# Editing a minibinder against oyster lysozyme 3

The target is lysozyme 3 from Crassostrea virginica.

Target sequence: SDAPCTNSGGVCQDDHLACHNGHYQSGLCTGGAHRRCCLTSASHTGSFSTGIVSQQCLQCICNVESGCKAIGCHFDVNSDSCGYFQIKEGYWHDCGSPGSSWRSCANDLACASKCVQAYMSRYIGFSGCSHSCESYARIHNGGPAGCKHTNTLGYWSHVHAQGCSHNSK

Starting binder sequence: MKIEDLSLKERKFYLKMFEEAYEDGQKELAAVKNDGSSSSEEKEELIELMEAVLKDTKEHIEERRRRYI

Structure prediction before any mutation:
Amino acid sequence: SDAPCTNSGGVCQDDHLACHNGHYQSGLCTGGAHRRCCLTSASHTGSFSTGIVSQQCLQCICNVESGCKAIGCHFDVNSDSCGYFQIKEGYWHDCGSPGSSWRSCANDLACASKCVQAYMSRYIGFSGCSHSCESYARIHNGGPAGCKHTNTLGYWSHVHAQGCSHNSK
Amino acid sequence: MKIEDLSLKERKFYLKMFEEAYEDGQKELAAVKNDGSSSSEEKEELIELMEAVLKDTKEHIEERRRRYI
Repeated sequence: SDAPCTNSGGVCQDDHLACHNGHYQSGLCTGGAHRRCCLTSASHTGSFSTGIVSQQCLQCICNVESGCKAIGCHFDVNSDSCGYFQIKEGYWHDCGSPGSSWRSCANDLACASKCVQAYMSRYIGFSGCSHSCESYARIHNGGPAGCKHTNTLGYWSHVHAQGCSHNSK
Repeated sequence: MKIEDLSLKERKFYLKMFEEAYEDGQKELAAVKNDGSSSSEEKEELIELMEAVLKDTKEHIEERRRRYI
């Protein structure tokens, strides 16, 4: 039954849909793997996937992108950006296409953060930039050359304001 | 991932992205300098930062072109 989700105050729904002011948690709903519990709270129950980007840096980026919630897909410039980290489809392909689909992965904290980790691992070396949260944030915002692009300086300012320093990982 | 593990095609593709970032940054800097408003201390600091970024990007492009292209 869906009682484990509804008893926690959540709603079971397809995880490609926005979970407004909340996050998805697996294992609380019946049906297929993509029917998950949308829990409306400021906090999430999981940690980010590990890799070269620190947990603190991922938190800062997550906060800037979505308030760190499974907000679903929203049109941004020329295409949709989805989920916790507002990942575009091309980004998802560049990170190795984890999970079952772009939209579902982007709305799942573990999968989305795994994608961010893989994306940064792919591009940081050729970029010549320091292995720092600033570089990762600017690459996230501006793509593979983002840490060398003037137009990502403002984005970094927002991530920095979340508590991540210039020298943090 | 080691740069040497990338194919020549991949290295050229990535370098083009940095070349485009440099070109875009030059346009952005020109727009900031040509803004019709009076310059301010914050505007001057932004210009200096943008110029430093562009210099760093150009040096990076030249180094990658020399070593990996």

All structures and outcomes here are computed predictions, plausible but not verified by measurement.

## Y14I

Replacing Y14 in the binder's first helix with isoleucine leaves the prediction essentially unchanged. The tyrosine hydrogen-bonds to target R122 and lies against target Y123 and F126. Isoleucine gives up the hydrogen bond but still touches both rings, and binder E10 forms a salt bridge with R122. This suggests that the hydroxyl is dispensable when the nonpolar contact survives. The starting design remains the parent sequence.

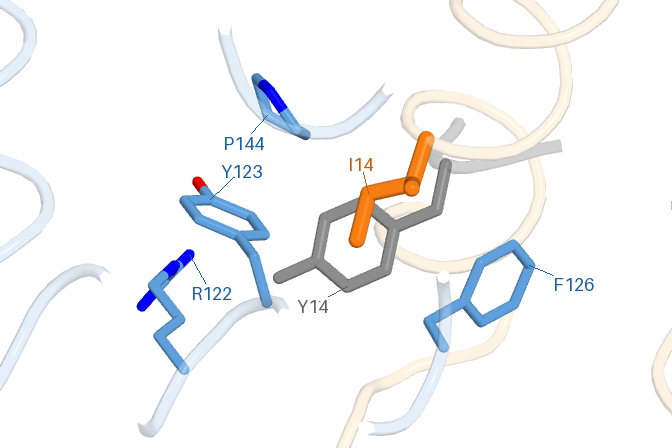
Y14I, with the old side chain in gray, the new one in orange, and target R122, Y123, F126 and P144 in blue. Throughout, dashed lines are the polar contacts of just the one model drawn; some don't hold up in repeat predictions, and the text doesn't count them.

## Y14M

With methionine at the same position, the mutant comes out ahead in the prediction. M14 keeps the contacts with target Y123 and F126 and also reaches target P144. Binder L6 replaces L15 against F126, and binder E10 again pairs with target R122. That salt bridge also appears with isoleucine, without a net benefit, so the likelier explanation is that flexible methionine fits better among the rings and the proline. Y14M is carried forward.

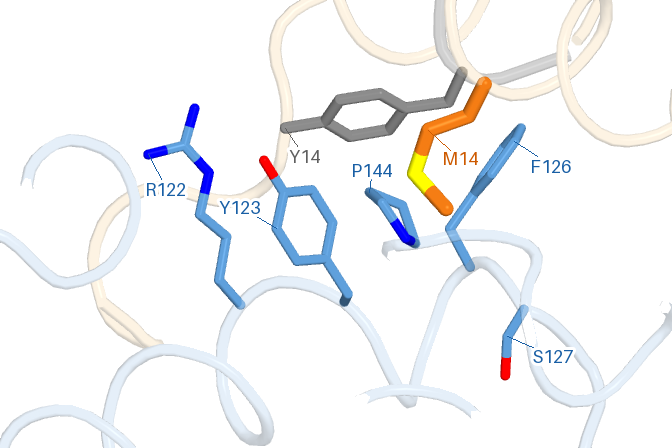
Y14M beside target R122, Y123, F126, S127 and P144.

## H60F

H60F, in the binder's second helix, is predicted to stabilize the complex. The histidine hydrogen-bonds to the backbone of target F126 and S127 and rests against S127 and K148. Phenylalanine cannot make those bonds, but it retains the packing and extends it to F126. A nonpolar ring may suit this loop and the aliphatic part of the lysine because it costs less to remove from water. Elsewhere, binder M1 gains a main-chain hydrogen bond with target S121, while the E10 salt bridge disappears. The parent sequence now carries M14 and F60.

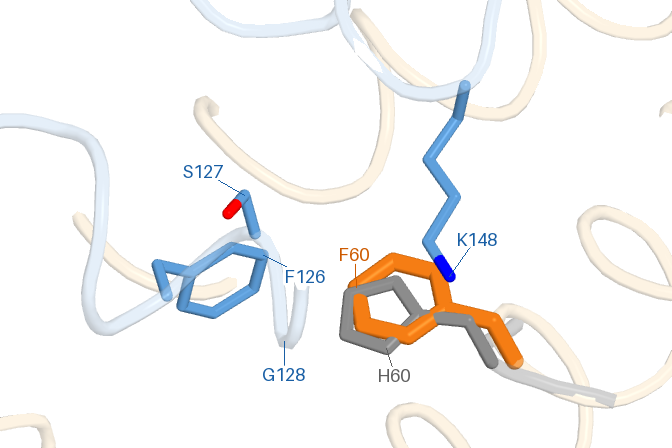
H60F with target F126, S127, G128 and K148.

## M14Y

Restoring tyrosine at binder position 14 makes no appreciable difference to the prediction. Y14 covers target Y123 and F126, as methionine does, and adds hydrogen bonds to target R122 and Y123. Meanwhile, binder L15 and F60 lose touch with F126, so gains and losses may cancel. Methionine's earlier advantage seems to depend on its surroundings: in this parent sequence it no longer reaches target P144. M14 stays.

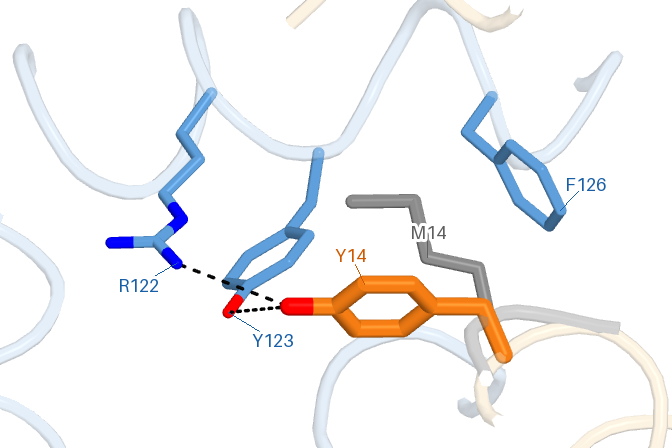
M14Y next to target R122, Y123 and F126.

## L54E

The L54E mutant, edited in the second helix, comes out slightly behind in the prediction. Leucine sits against target T150, whereas glutamate only grazes it, and neighboring binder V53 loses its contact with target L153. A charged side chain is probably a poorer partner for the threonine's methyl group. New hydrogen bonds elsewhere, including one from binder D24 to target H149, apparently fail to make up the difference. The parent sequence keeps L54.

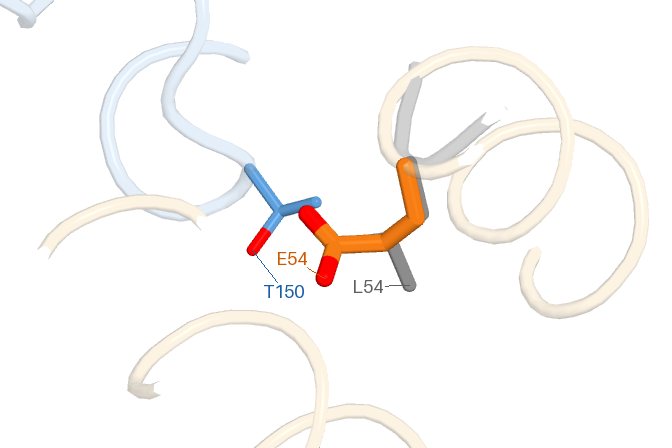
L54E and target T150.

## M1Q, M14Y and I61V

Together, M1Q, M14Y and I61V are predicted to destabilize the complex slightly. At the binder's N-terminus, Q1 preserves the main-chain hydrogen bond to target S121 and the contact with R122. Y14 still lies against target Y123 and F126, and position 61, in the second helix, has no consistent target contact with either side chain. Binder F18 gains target P144 while binder L15 leaves F126. These small shifts do not explain the decline, and no single edit can be blamed. None is kept.

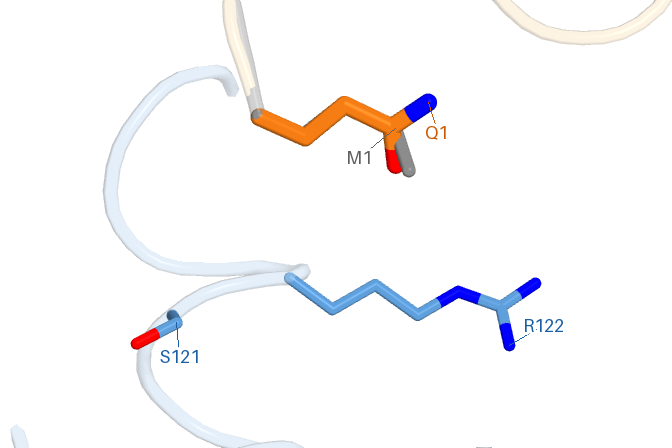
M1Q with target S121 and R122.

## F18G

F18G, in the first helix, puts the mutant behind the parent sequence in the prediction. The phenylalanine spans target F126, S127, A145 and K148, linking two stretches of the target chain. Glycine retains only a faint contact with A145, and binder L15 and L54 also lose their target contacts. The likely cost is the space left by the ring, perhaps compounded by glycine's low helix propensity. F18 is retained.

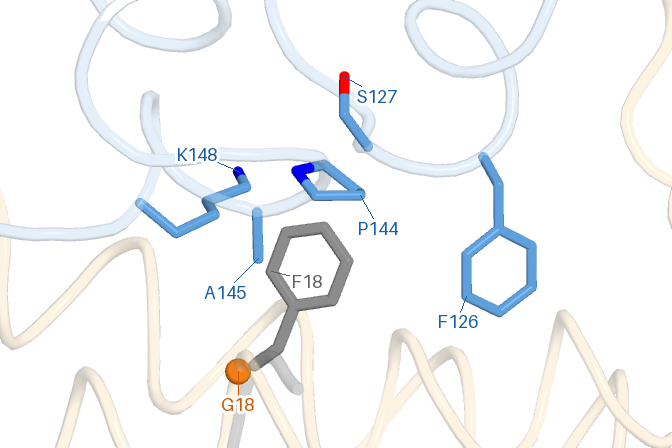
F18G among target F126, S127, P144, A145 and K148.

## M50G

A large destabilization is predicted for M50G, in the second helix. Methionine lies against target T150, which glycine scarcely reaches. The disturbance spreads: binder E28 loses its hydrogen bond to T150, binder L54 loses its contact there, and binder V53 separates from target L153. New contacts form with target H149 and N151, but do not rescue the mutant. M50 therefore seems to support the whole cluster around T150, although glycine may also weaken the helix itself. The parent sequence is unchanged.

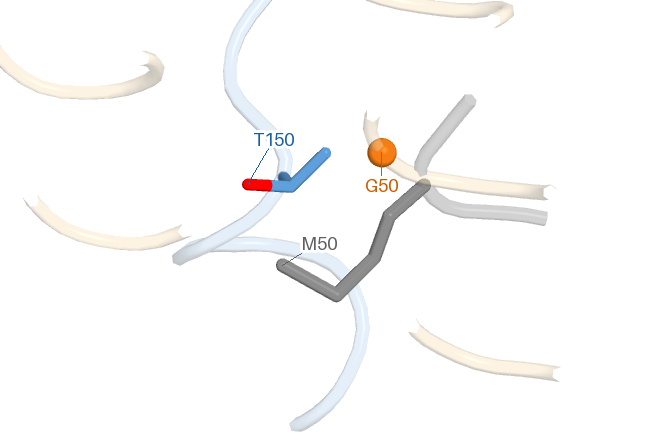
M50G beside target T150.

## E28H

Histidine in place of E28, in the first helix, comes out about level in the prediction. Glutamate hydrogen-bonds to target T150 and to the backbone of target N151. Histidine also hydrogen-bonds to both residues and rests against them. The position appears to be served by a polar partner, with no particular need for negative charge. E28 stays in the parent sequence.

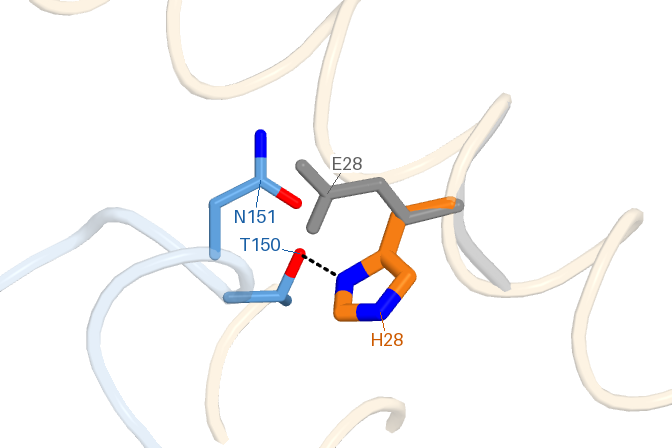
E28H with target T150 and N151, the old binder superimposed on the new pose.

## M14Q

M14Q is predicted to destabilize the complex. Glutamine hydrogen-bonds to the backbone of target F126 and still touches that residue, but gives up target Y123. Binder L15 and F60 also come away from F126, and binder M1 loses its bond to target S121. Isoleucine, methionine and tyrosine all contact both target rings from this position. Glutamine is close to methionine in length, so its polar amide is the probable mismatch with this aromatic patch. The edit is dropped.

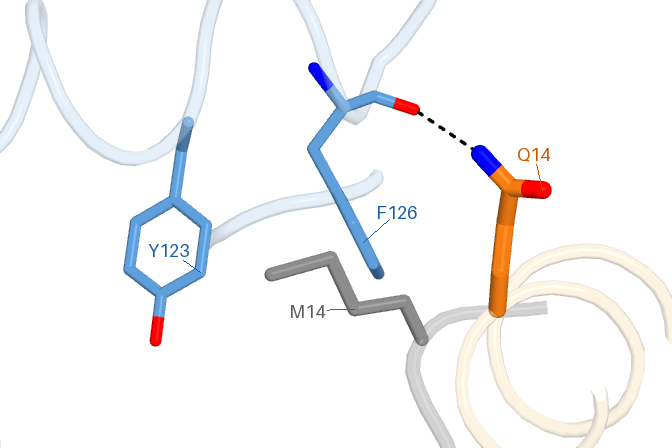
M14Q next to target Y123 and F126.

## F18L, L49F and R64H

The mutant combining F18L, L49F and R64H comes out far behind in the prediction. In the parent sequence, F18 spans target F126, S127, A145 and K148. On the second helix, L49 touches target L153, and R64 lies against target F126 and hydrogen-bonds to its backbone. The mutant cannot be placed reliably on the target, so there are no new contacts to interpret. Altering side-chain shape at the middle and both ends of the interface may be too disruptive, but the individual effects cannot be separated. None of these edits is carried forward.

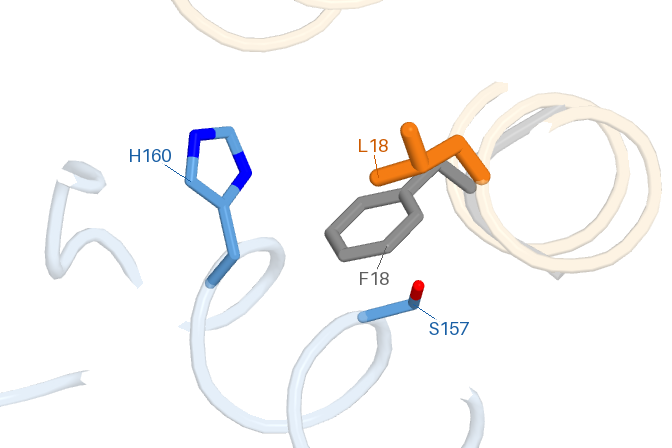
F18L with target S157 and H160, the old binder superimposed on the new pose.

## M1Q, M14Y and R64W

Combining M1Q, M14Y and R64W is predicted to stabilize the complex. The binder's N-terminal residue moves from target S121 and R122 to F126, where Q1 both packs and makes a main-chain hydrogen bond. Y14 touches target Y123, F126 and now P144. W64 loses arginine's hydrogen bond to the F126 backbone and only brushes that residue. Binder L6 moves onto F126 as L15, F18 and F60 leave it, and F60 gains target G128.

The earlier mutant with M1Q and M14Y had I61V instead of R64W and fell slightly behind. That hints at a role for position 64 without isolating it. Since tryptophan makes so little contact, the benefit may come from the rearrangement around target F126. All three edits enter the parent sequence.

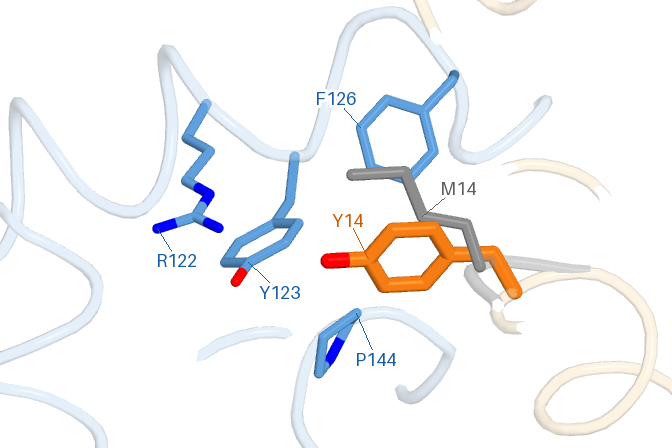
M14Y among target R122, Y123, F126 and P144.

## R11Q, F60L and Y68H

With R11Q, F60L and Y68H together, the prediction is for a much less stable complex. Binder positions 11 and 68, in the first and second helices respectively, make no persistent target contact before or after. F60 lies across target S127, G128 and K148, whereas leucine reaches only G128. Binder Q1 also loses its hydrogen bond to target F126, I3 leaves that residue, and Y14 leaves target P144. Losing the ring is the most visible explanation, though the other edits could affect the binder's fold. The parent sequence stays as it is.

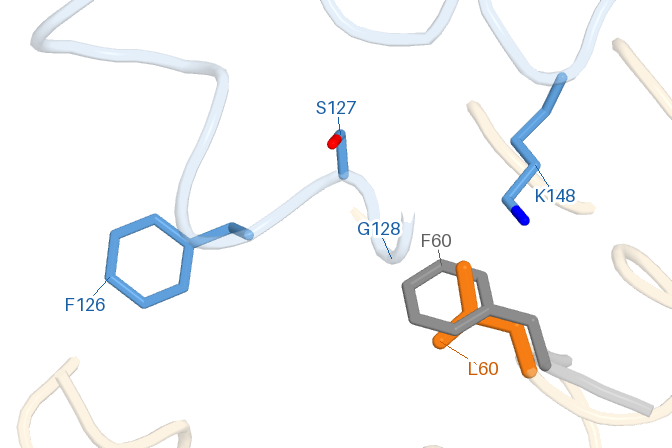
F60L with target F126, S127, G128 and K148.

## L6V

Shortening L6 to valine, in the binder's N-terminal loop, leaves the mutant behind in the prediction. Both side chains touch target F126, but with valine, binder Q1 loses its main-chain bond to that residue, Y14 loses target P144, and T57 no longer packs against target K148. The shorter, beta-branched side chain may keep its own contact only by shifting the binder at its neighbors' expense. L6 is kept.

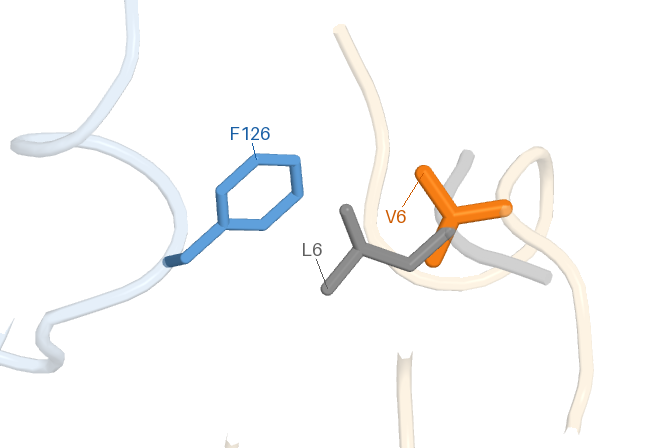
L6V beside target F126.

## The resulting design: M1Q, H60F and R64W

The best design comes from the M1Q, M14Y and R64W mutant, which inherits H60F.

Final sequence: QKIEDLSLKERKFYLKMFEEAYEDGQKELAAVKNDGSSSSEEKEELIELMEAVLKDTKEFIEEWRRRYI

Position 14 has returned to tyrosine, so the net edits are M1Q, H60F and R64W. This design comes out far ahead of the start in the prediction, and its interface is modelled with confidence.

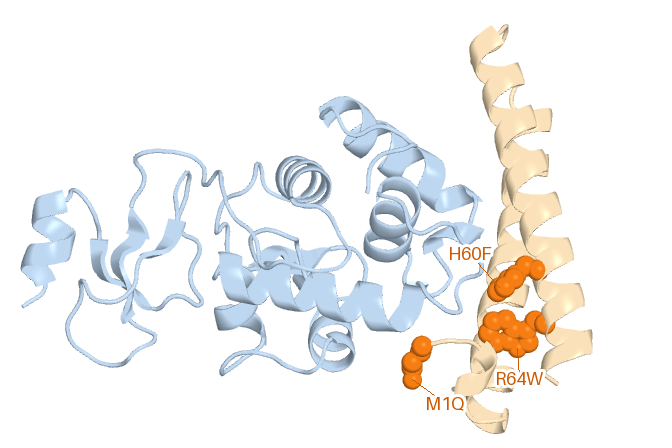
The final complex, with the target in pale blue, the binder in pale orange, and side chains that differ from the start as orange spheres.

## What this target wants from a binder

The predictions favor nonpolar cover for target Y123, F126 and P144. Methionine or tyrosine serves at binder position 14, and isoleucine matches tyrosine in the starting design. Binder Q1, I3 and L6 gather around F126, with leucine preferred to valine at position 6. In the middle of the interface, the favored designs have phenylalanines at 18 and 60 against target S127 and K148, while binder D56 pairs with that lysine and T57 hydrogen-bonds to its backbone, although neither was varied.

Around target T150 and L153, the predictions favor a hydrophobic helix face of binder L49, M50, V53 and L54, bordered by a hydrogen-bonding glutamate or histidine at 28. They argue against glycine at 18 or 50, glutamine at 14 and, more mildly, glutamate at 54. Leucine at 18 or 60 is also suspect, though each appears only alongside other edits. Extra hydrogen bonds alone are a poor guide here, since several mutants gain them while losing nonpolar contact and are predicted to form less stable complexes.